# Mutations at a nanobody's interface with Listeria welshimeri lwe2240

The binder, a nanobody, covers a largely helical surface of the UPF0342 protein lwe2240 from Listeria welshimeri serovar 6b. This surface mixes glutamines, asparagines and charged residues with exposed hydrophobic side chains.

Target sequence: MAVNIYDLAHDLDKGIRETPEFLSLQDAYREVNENADAKAKFERFRDVQVTIQEKQMTGQEIDDETVNVAQEVAQEVQENELIVKLMEKEQAMSTIINDLNRIIMTPLQDLYNVSND

Starting nanobody: EVQLVESGGGVVQPGRSLRLSCAASGFKLEFNVMSWVRQAPGKGLEWIGDIRIGGLKNYNPSLKSLVTISRDDSTNTLYLQMNSLRAEDTAIYYCAKSLNWFRLYYDLWGKGTLVTVSS

In silico complex, binder last:
């Protein structure tokens, strides 16, 4: 019987949504967005990350002012308990996502890395 | 030429300390989200901590008192200081770069460095 890998992928999507890690992430995200101060600081933090990523991707220099803003924003989010909690839940979920990706990649790693151990 | 190379692993006695290094080439650590993760034999990945753009550090709460992440931007090297090592700290240790701003996917990994804690 042929396996439909997209059915399995949809089952994985459902499973991820039911993990304690995902549910905790949802709760933490809601708490930040329901607090105007935390939301504003988190959005500024995100915007700085995006700006720096875009500059790196386009080969632009990242000047001292941009670095100073990034340091200021990092300080602000470090002091906000709701944002710190959100970031911890993001990492818990990130670990799961990366572990799943490594499992999915094993057929190709096995194929190409047979001679590497 | 974008790569991460971990080093500093080896066999160490319980209760000792160890500092791991991760040398980055082809990009600046300072402008990326960098993480330390580990994998014990037969287990899934365990996040140890990260350092983000701007210097913010976050740690796995269960490890926070035992580890310190630092970054030397002049040598483009990431460090993991581990103290009071225990047998359960035996694992392959990886440094990893996040794909983008929301850090859910690591797009670059080192080969890892094995740490074995045994007497």
């Amino acid at each position: 019987m042929a396996v439909n890998i997209y059915d399995l992928a949809h089952d994985l999507d459902k499973g991820i949504r039911e993990t304690p890690e995902f549910l905790s992430l949802q709760d933490a995200y809601r708490e930040v967005n329901e607090n105007a101060d935390a939301k504003a600081k988190f959005e500024r933090f995100r915007d700085v990350q995006v700006t720096i990523q875009e500059k790196q991707m386009t080969g632009q220099e990242i000047d001292d002012e941009t670095v100073n803003v990034a340091q200021e924003v990092a300080q602000e989010v470090q002091e906000n308990e709701l944002i710190v909690k959100l970031m911890e839940k993001e990492q818990a979920m990130s670990t799961i996502i990366n572990d799943l990706n490594r499992i999915i990649m094993t057929p190709l790693q096995d194929l190409y890395n047979v001679s590497n151990d | 030429e974008v790569q991460l190379v971990e080093s500093g692993g080896g066999v160490v006695q319980p209760g000792r300390s160890l500092r791991l290094s991760c040398a980055a080439s082809g990009f600046k650590l300072e402008f990326n989200v960098m993480s330390w993760v580990r994998q014990a034999p037969g287990k899934g990945l365990e996040w140890i901590g990260d350092i983000r753009i701007g210097g913010l550090k976050n740690y796995n709460p269960s490890l926070k008192s035992l580890v310190t992440i630092s970054r030397d931007d002049s040598t483009n090297t990431l460090y993991l200081q581990m103290n009071s090592l225990r047998a359960e700290d035996t694992a392959i240790y990886y440094c990893a770069k996040s794909l983008n701003w929301f850090r859910l996917y690591y797009d670059l990994w080192g080969k890892g460095t094995l740490v074995t804690v045994s007497s």

All structures and effects on binding come from a computational model rather than from measurement. Residues are numbered sequentially along each chain, not by an antibody scheme, and CDR1 to CDR3 are the nanobody's variable loops. Each step mutates the binder and is compared with the parent sequence, the best design so far.

## Alanine in place of Phe31, threonine in place of Ser35, tryptophan in place of Arg52, asparagine in place of Tyr105

Phe31 in CDR1 contacts target Ile52, Gln56, Ile62 and Val67, while Ser35 has no steady partner. Arg52 in CDR2 lies against target Phe45 and Met87 and forms a salt bridge with Glu90. Tyr105 in CDR3 touches target Asn101. Together, the mutations are predicted to be roughly neutral for binding, and the parent stays.

Ala31 retains only target Gln56, Trp52 trades target Glu90 for Gln49, and Asn105 hydrogen-bonds to target Asn101. Gains and losses may cancel.

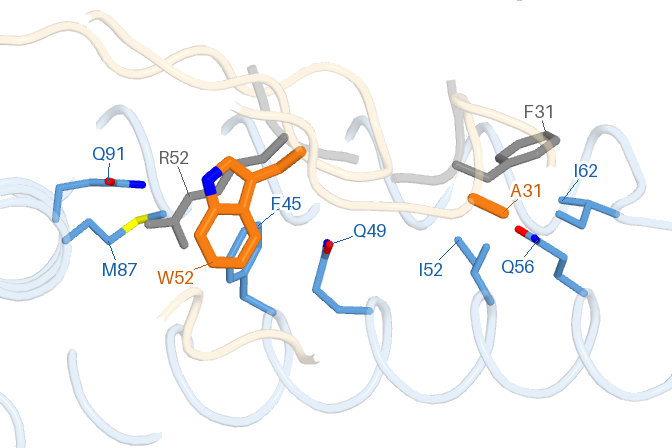
Alanine in place of Phe31 and tryptophan in place of Arg52, with old side chains gray, new ones orange and target residues, including Phe45 and Gln56, blue. Throughout, dashed lines are the polar contacts of just the one model drawn; only those that persist from model to model count as bonds in the text.

## Leucine in place of Ile53

Ile53 in CDR2 rests against target Gln49 and Ile52. The computed verdict on leucine is reduced binding, so isoleucine stays. The variant cannot be placed reliably, but the site may prefer a side chain that branches next to the backbone.

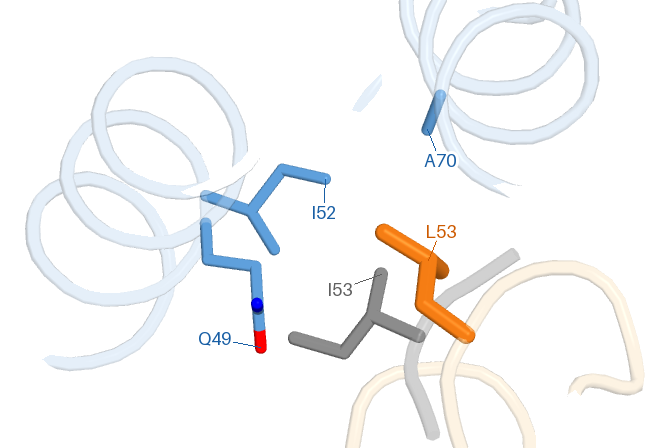
Leucine in place of Ile53, with target Gln49, Ile52 and Ala70.

## Tyrosine in place of Arg52, valine in place of Ile53, serine in place of Leu99, leucine in place of Asn100

Arg52 and Ile53 hold the contacts described above. In CDR3, Leu99 makes a backbone hydrogen bond to target Gln53, which Asn100 only grazes. When these mutations are applied, modelled contact with the target strengthens, and the variant becomes the parent sequence.

Tyr52 spans target Phe45, Gln49 and Met87, and Val53 adds a backbone bond to target Gln49. Ser99 has no lasting contact, whereas Leu100 covers target Val50, Gln53, Glu54 and Met57. Broader packing plausibly outweighs the lost salt bridge, although this step isolates no single mutation.

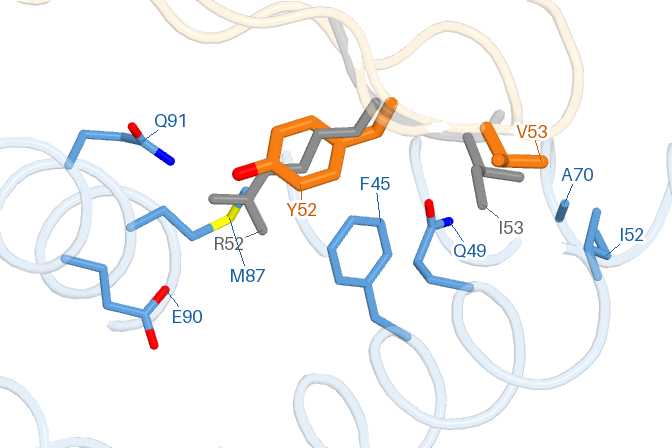
Valine in place of Ile53 and tyrosine in place of Arg52, with target Phe45, Gln49, Ile52 and Met87.

## Asparagine in place of Phe27, leucine in place of Val33, threonine in place of both Gly54 and Leu56

Phe27 and Val33 in CDR1 and Gly54 in CDR2 only brush the target, while Leu56 packs against target Phe45, Ala74, Gln78 and Met87. Per the model, this set probably lowers affinity sharply, and it is dropped. No dependable structure emerges. Lost hydrophobic packing at binder position 56 or crowding at 54 could contribute.

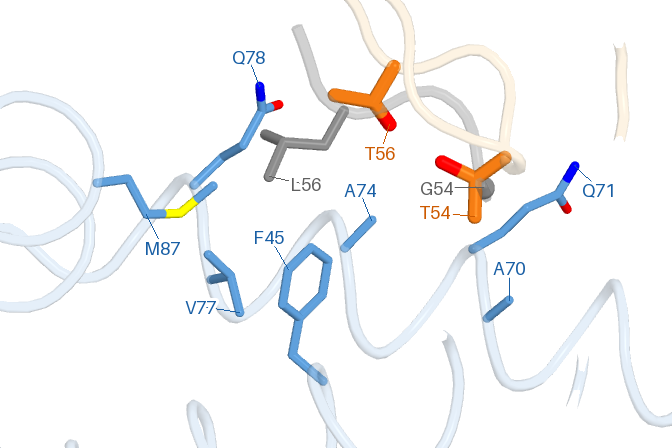
Threonine in place of Leu56 and Gly54, with target Phe45, Ala74 and Met87.

## Tyrosine in place of Phe31, methionine in place of Val53, tryptophan in place of Leu56, valine in place of Leu100

Phe31 now touches target Ile52, Gln56 and Ile62, and Val53 touches target Gln49 and Ile52. Leu56 and Leu100 cover the patches around target Met87 and Val50, respectively. The model reports severely impaired binding, and the parent is retained. The variant's placement is uncertain; reshaping several packed side chains at once may spoil the fit.

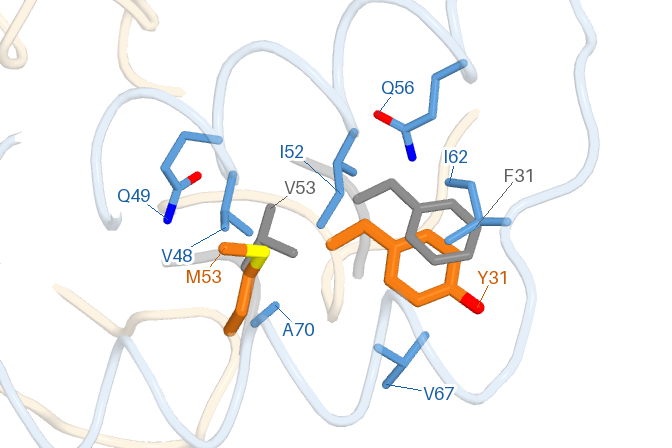
Tyrosine in place of Phe31 and methionine in place of Val53, with target Gln49, Ile52 and Gln56.

## Asparagine in place of Leu100

Leu100 lies across target Val50, Gln53, Glu54 and Met57. Restoring the original asparagine is predicted to be an affinity-reducing change, so leucine stays. Asn100 reaches only target Gln53, suggesting that leucine's wider nonpolar contact contributes to the earlier gain.

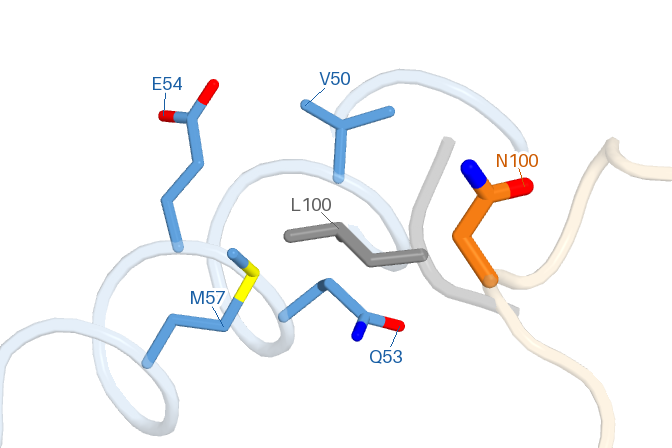
Asparagine in place of Leu100, with target Val50, Gln53, Glu54 and Met57.

## Glycine in place of Trp101

Trp101 in CDR3 touches target Arg46, Val50 and Gln53 in the starting design but has no stable contact in the parent. Glycine is predicted to be favorable for binding and is carried forward. It has no steady partner either, so contacts do not explain the gain. Less bulk or a freer backbone may help the loop settle.

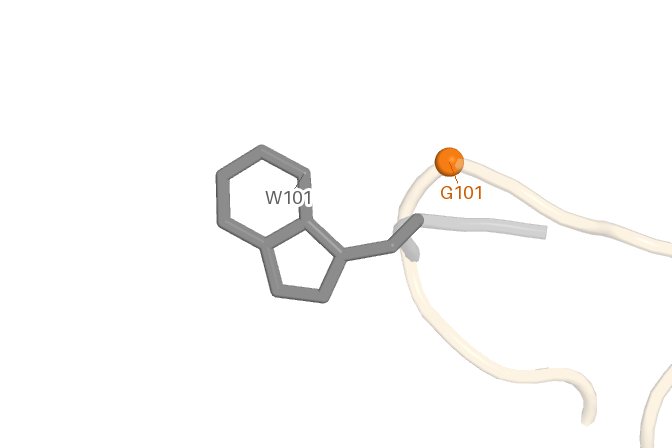
Glycine in place of Trp101, with no target residue close enough to be drawn.

## Serine in place of Tyr52, isoleucine in place of both Val53 and Lys57, asparagine in place of Leu100

Tyr52 contacts target Phe45, Gln49 and Met87, Val53 and Leu100 hold their earlier contacts, and Lys57 in CDR2 has no consistent partner. The computed verdict is greatly reduced binding, and the parent stands.

Ser52 keeps only target Phe45, Ile53 only target Gln49, and Asn100 only target Gln53, while Ile57 remains unengaged. Thinner packing in both loops is the likely cause.

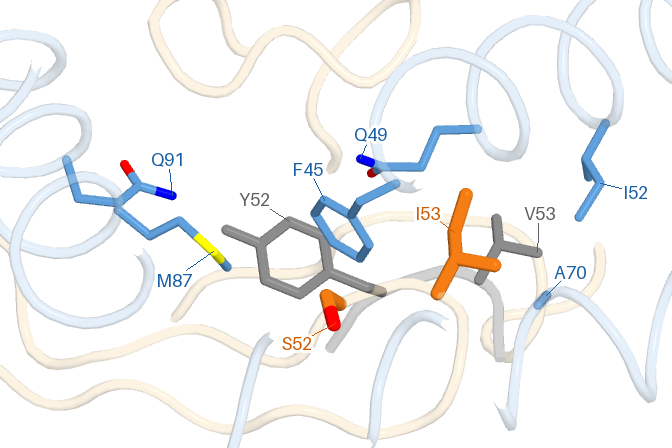
Isoleucine in place of Val53 and serine in place of Tyr52, with target Phe45, Gln49 and Met87.

## Tyrosine in place of Arg103

Arg103 in CDR3 forms a salt bridge with target Glu90. When tyrosine is introduced, contact with the target is expected to strengthen, and the mutation joins the parent sequence. Tyr103 packs against target Ser94 and Ile97 and hydrogen-bonds to Asn101. A ring with a polar tip appears to suit this mixed stretch of helix better than a charge pair does.

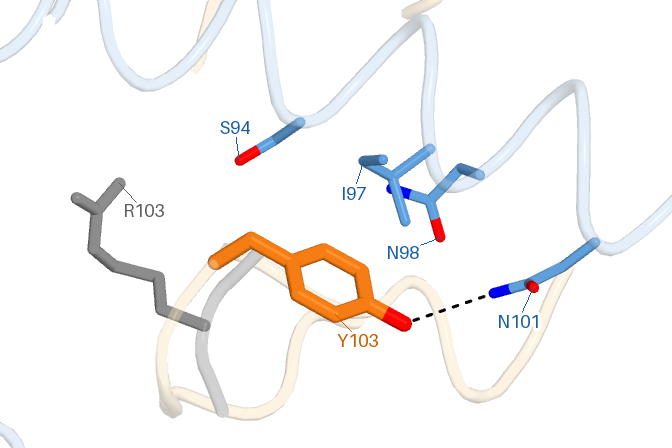
Tyrosine in place of Arg103, with the old binder laid onto the new pose beside target Ser94, Ile97 and Asn101.

## Serine in place of Leu104

Leu104 in CDR3 leans on target Gln91 and makes backbone hydrogen bonds to Ser94 and Asn98. Per the model, serine probably lowers affinity, and it is not kept. Ser104 preserves those bonds and adds one to target Gln91, but binder Tyr103 loses its bond to target Asn101. The new polar contact seemingly cannot replace leucine's packing.

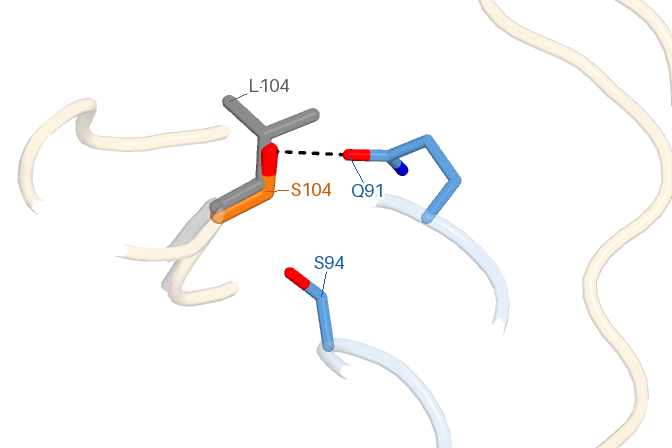
Serine in place of Leu104, with target Gln91 and Ser94.

## Leucine in place of Tyr52

Tyr52 bridges target Phe45, Gln49 and Met87. Model output for leucine indicates strongly impaired binding, so tyrosine remains. The new contacts cannot be assigned with confidence, but hydrophobicity alone seems insufficient here.

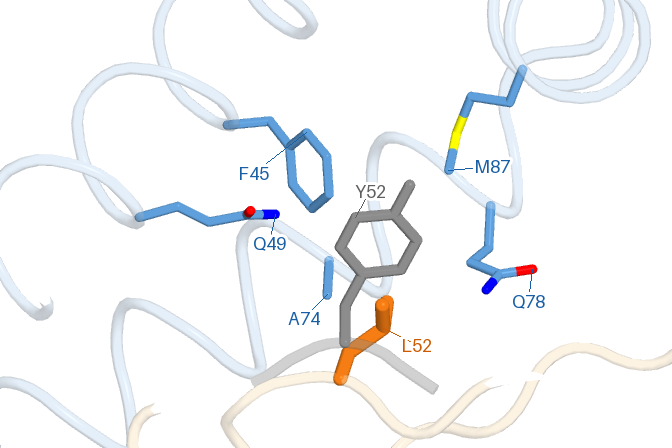
Leucine in place of Tyr52, with target Phe45, Gln49 and Met87.

## Histidine in place of both Phe31 and Tyr103, leucine in place of Asp50, serine in place of Gly54

Phe31 touches target Gln56 and Ile62, and Tyr103 engages target Ser94, Ile97 and Asn101. In CDR2, Asp50 hydrogen-bonds to target Gln91, and Gly54 skims target Ala70, Gln71 and Ala74. The combination is computed to be a strongly affinity-reducing change and is discarded.

Without a reliable structure, the cause is unresolved. Leucine cannot reproduce aspartate's side-chain hydrogen bond, and replacing Gly54 may cause crowding.

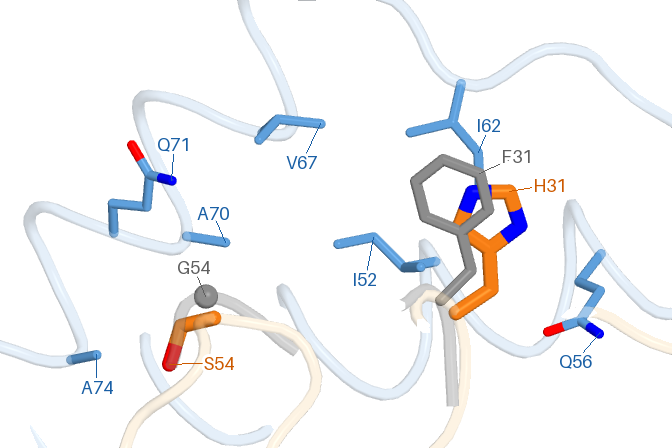
Histidine in place of Phe31 and serine in place of Gly54, with target Gln56, Ile62 and Ala70.

## Valine in place of Tyr52

Tyr52 still rests on target Phe45, Gln49 and Met87. Valine is predicted to be highly unfavorable for binding and is not adopted. Val52 reaches only target Phe45, which binder Leu56 no longer touches. A short side chain apparently cannot span this patch as arginine, tryptophan and tyrosine do.

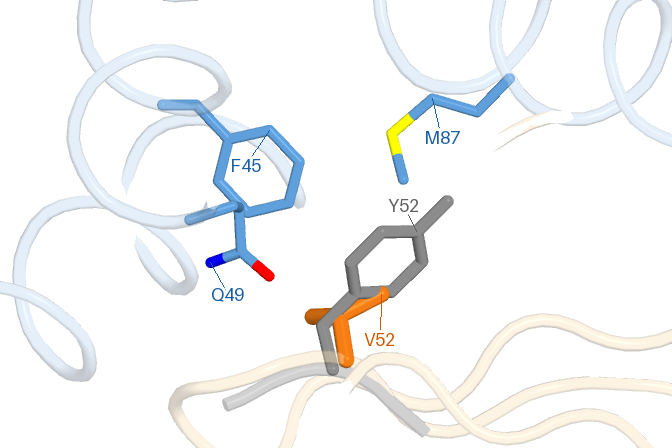
Valine in place of Tyr52, with target Phe45, Gln49 and Met87.

## Methionine in place of Phe31

Phe31 sits against target Gln56 and Ile62. The model's verdict on methionine is essentially unchanged binding, and phenylalanine stays. Met31 keeps both contacts and adds target Val67, while binder Tyr103 loses its hydrogen bond. A flexible nonpolar chain seems to serve about as well as the ring.

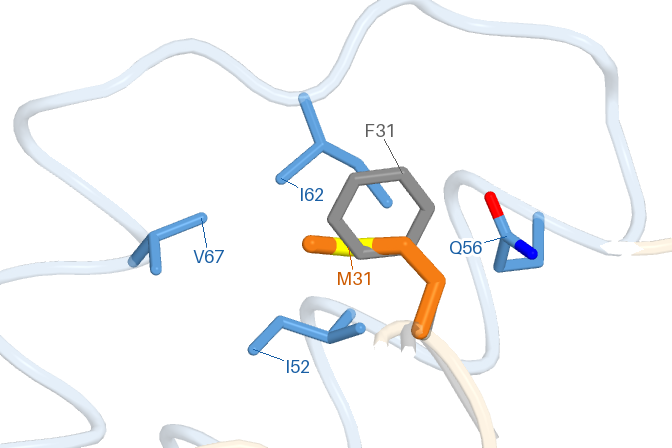
Methionine in place of Phe31, with target Gln56, Ile62 and Val67.

## Tyrosine in place of Gly101

In the current parent, Gly101 makes a backbone hydrogen bond to target Arg46. With tyrosine here, contact with the target is expected to weaken, so glycine is retained.

Tyr101 packs against target Val50 and Glu54 and hydrogen-bonds to the latter. However, the bond to target Arg46 disappears, and binder Phe31, Tyr52 and Leu56 each lose some packing. Bulk here may shift the other loops.

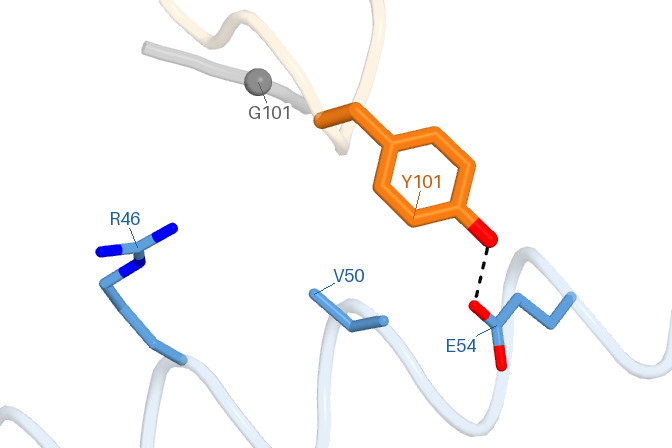
Tyrosine in place of Gly101, with target Arg46, Val50 and Glu54.

## Leucine in place of Asn58

Asn58 in CDR2 touches target Met87 and hydrogen-bonds to its backbone. In the modelled complex, leucine is an affinity-enhancing change, and it enters the parent sequence. Leu58 gives up the bond and packs against target Met87 and Glu88, probably extending the nonpolar cover around the methionine.

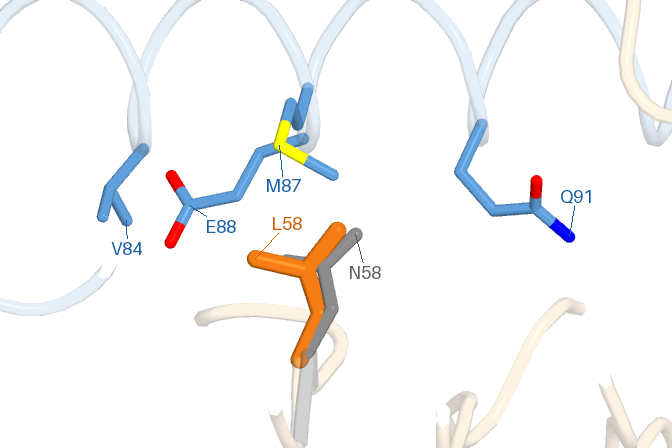
Leucine in place of Asn58, with target Val84, Met87 and Glu88.

## Histidine in place of Tyr59

Tyr59 in CDR2 makes only glancing contact with target Glu88. Histidine is predicted to be about neutral for binding, and the parent is unchanged. His59 is equally peripheral, which likely explains the tolerance. Nearby, Leu56 gains target Val77 while Leu58 loses target Glu88.

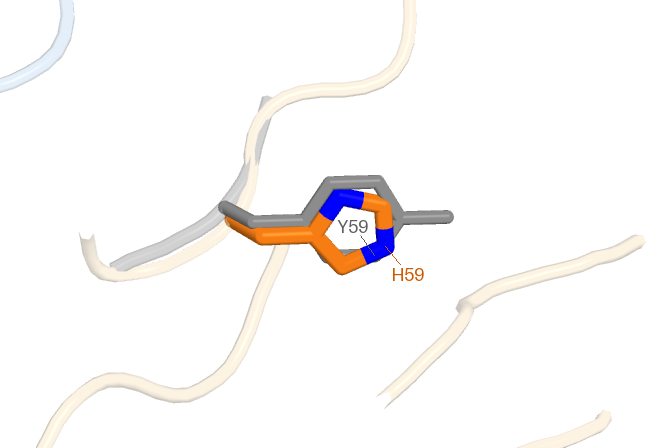
Histidine in place of Tyr59, with no target residue near enough to be drawn.

## The final design and the target's preferences

The best design is the parent produced by leucine in place of Asn58. It also carries Tyr52, Val53, Ser99, Leu100, Gly101 and Tyr103. Its predicted binding is far better than that of the start, and its interface is modelled with confidence.

Final sequence: EVQLVESGGGVVQPGRSLRLSCAASGFKLEFNVMSWVRQAPGKGLEWIGDIYVGGLKLYNPSLKSLVTISRDDSTNTLYLQMNSLRAEDTAIYYCAKSSLGFYLYYDLWGKGTLVTVSS

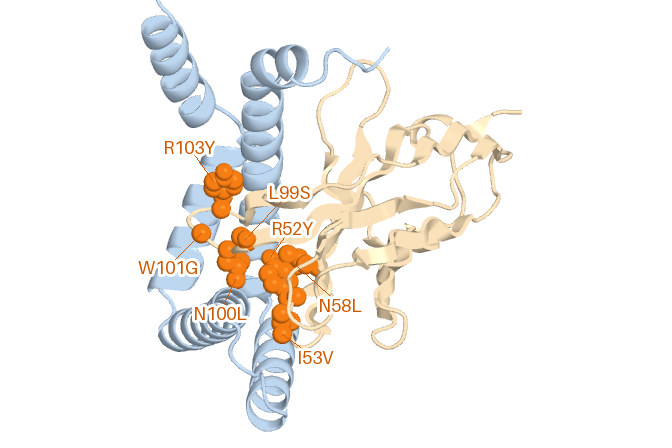
The whole final complex, with the target pale blue, the binder pale orange and side chains that differ from the start as orange spheres.

The predictions favor a CDR2 that covers target Phe45, Gln49 and Met87, with a large aromatic residue at binder position 52, leucines at 56 and 58, and valine at 53. In CDR3 they favor leucine at 100 and 104, glycine at 101, and tyrosine at 103 against target Ser94 and Ile97.

Polar contacts accompany this packing. Binder Asp50 and Tyr106 hydrogen-bond to target Gln91, Leu104 and Tyr106 make backbone bonds to target Asn98, and framework Gln39 bonds to target Arg102. Framework Leu45 and Trp47 add packing along the same stretch, although no step isolates the value of these interactions. Binder position 31 tolerates methionine, and 59 tolerates histidine.

The predictions disfavor shorter aliphatic side chains at binder position 52, leucine at 53, bulky rings at 101, and small polar residues at 100 or 104. Replacing Asp50, Gly54 or Leu56 also warrants caution, though that evidence comes only from combined mutations.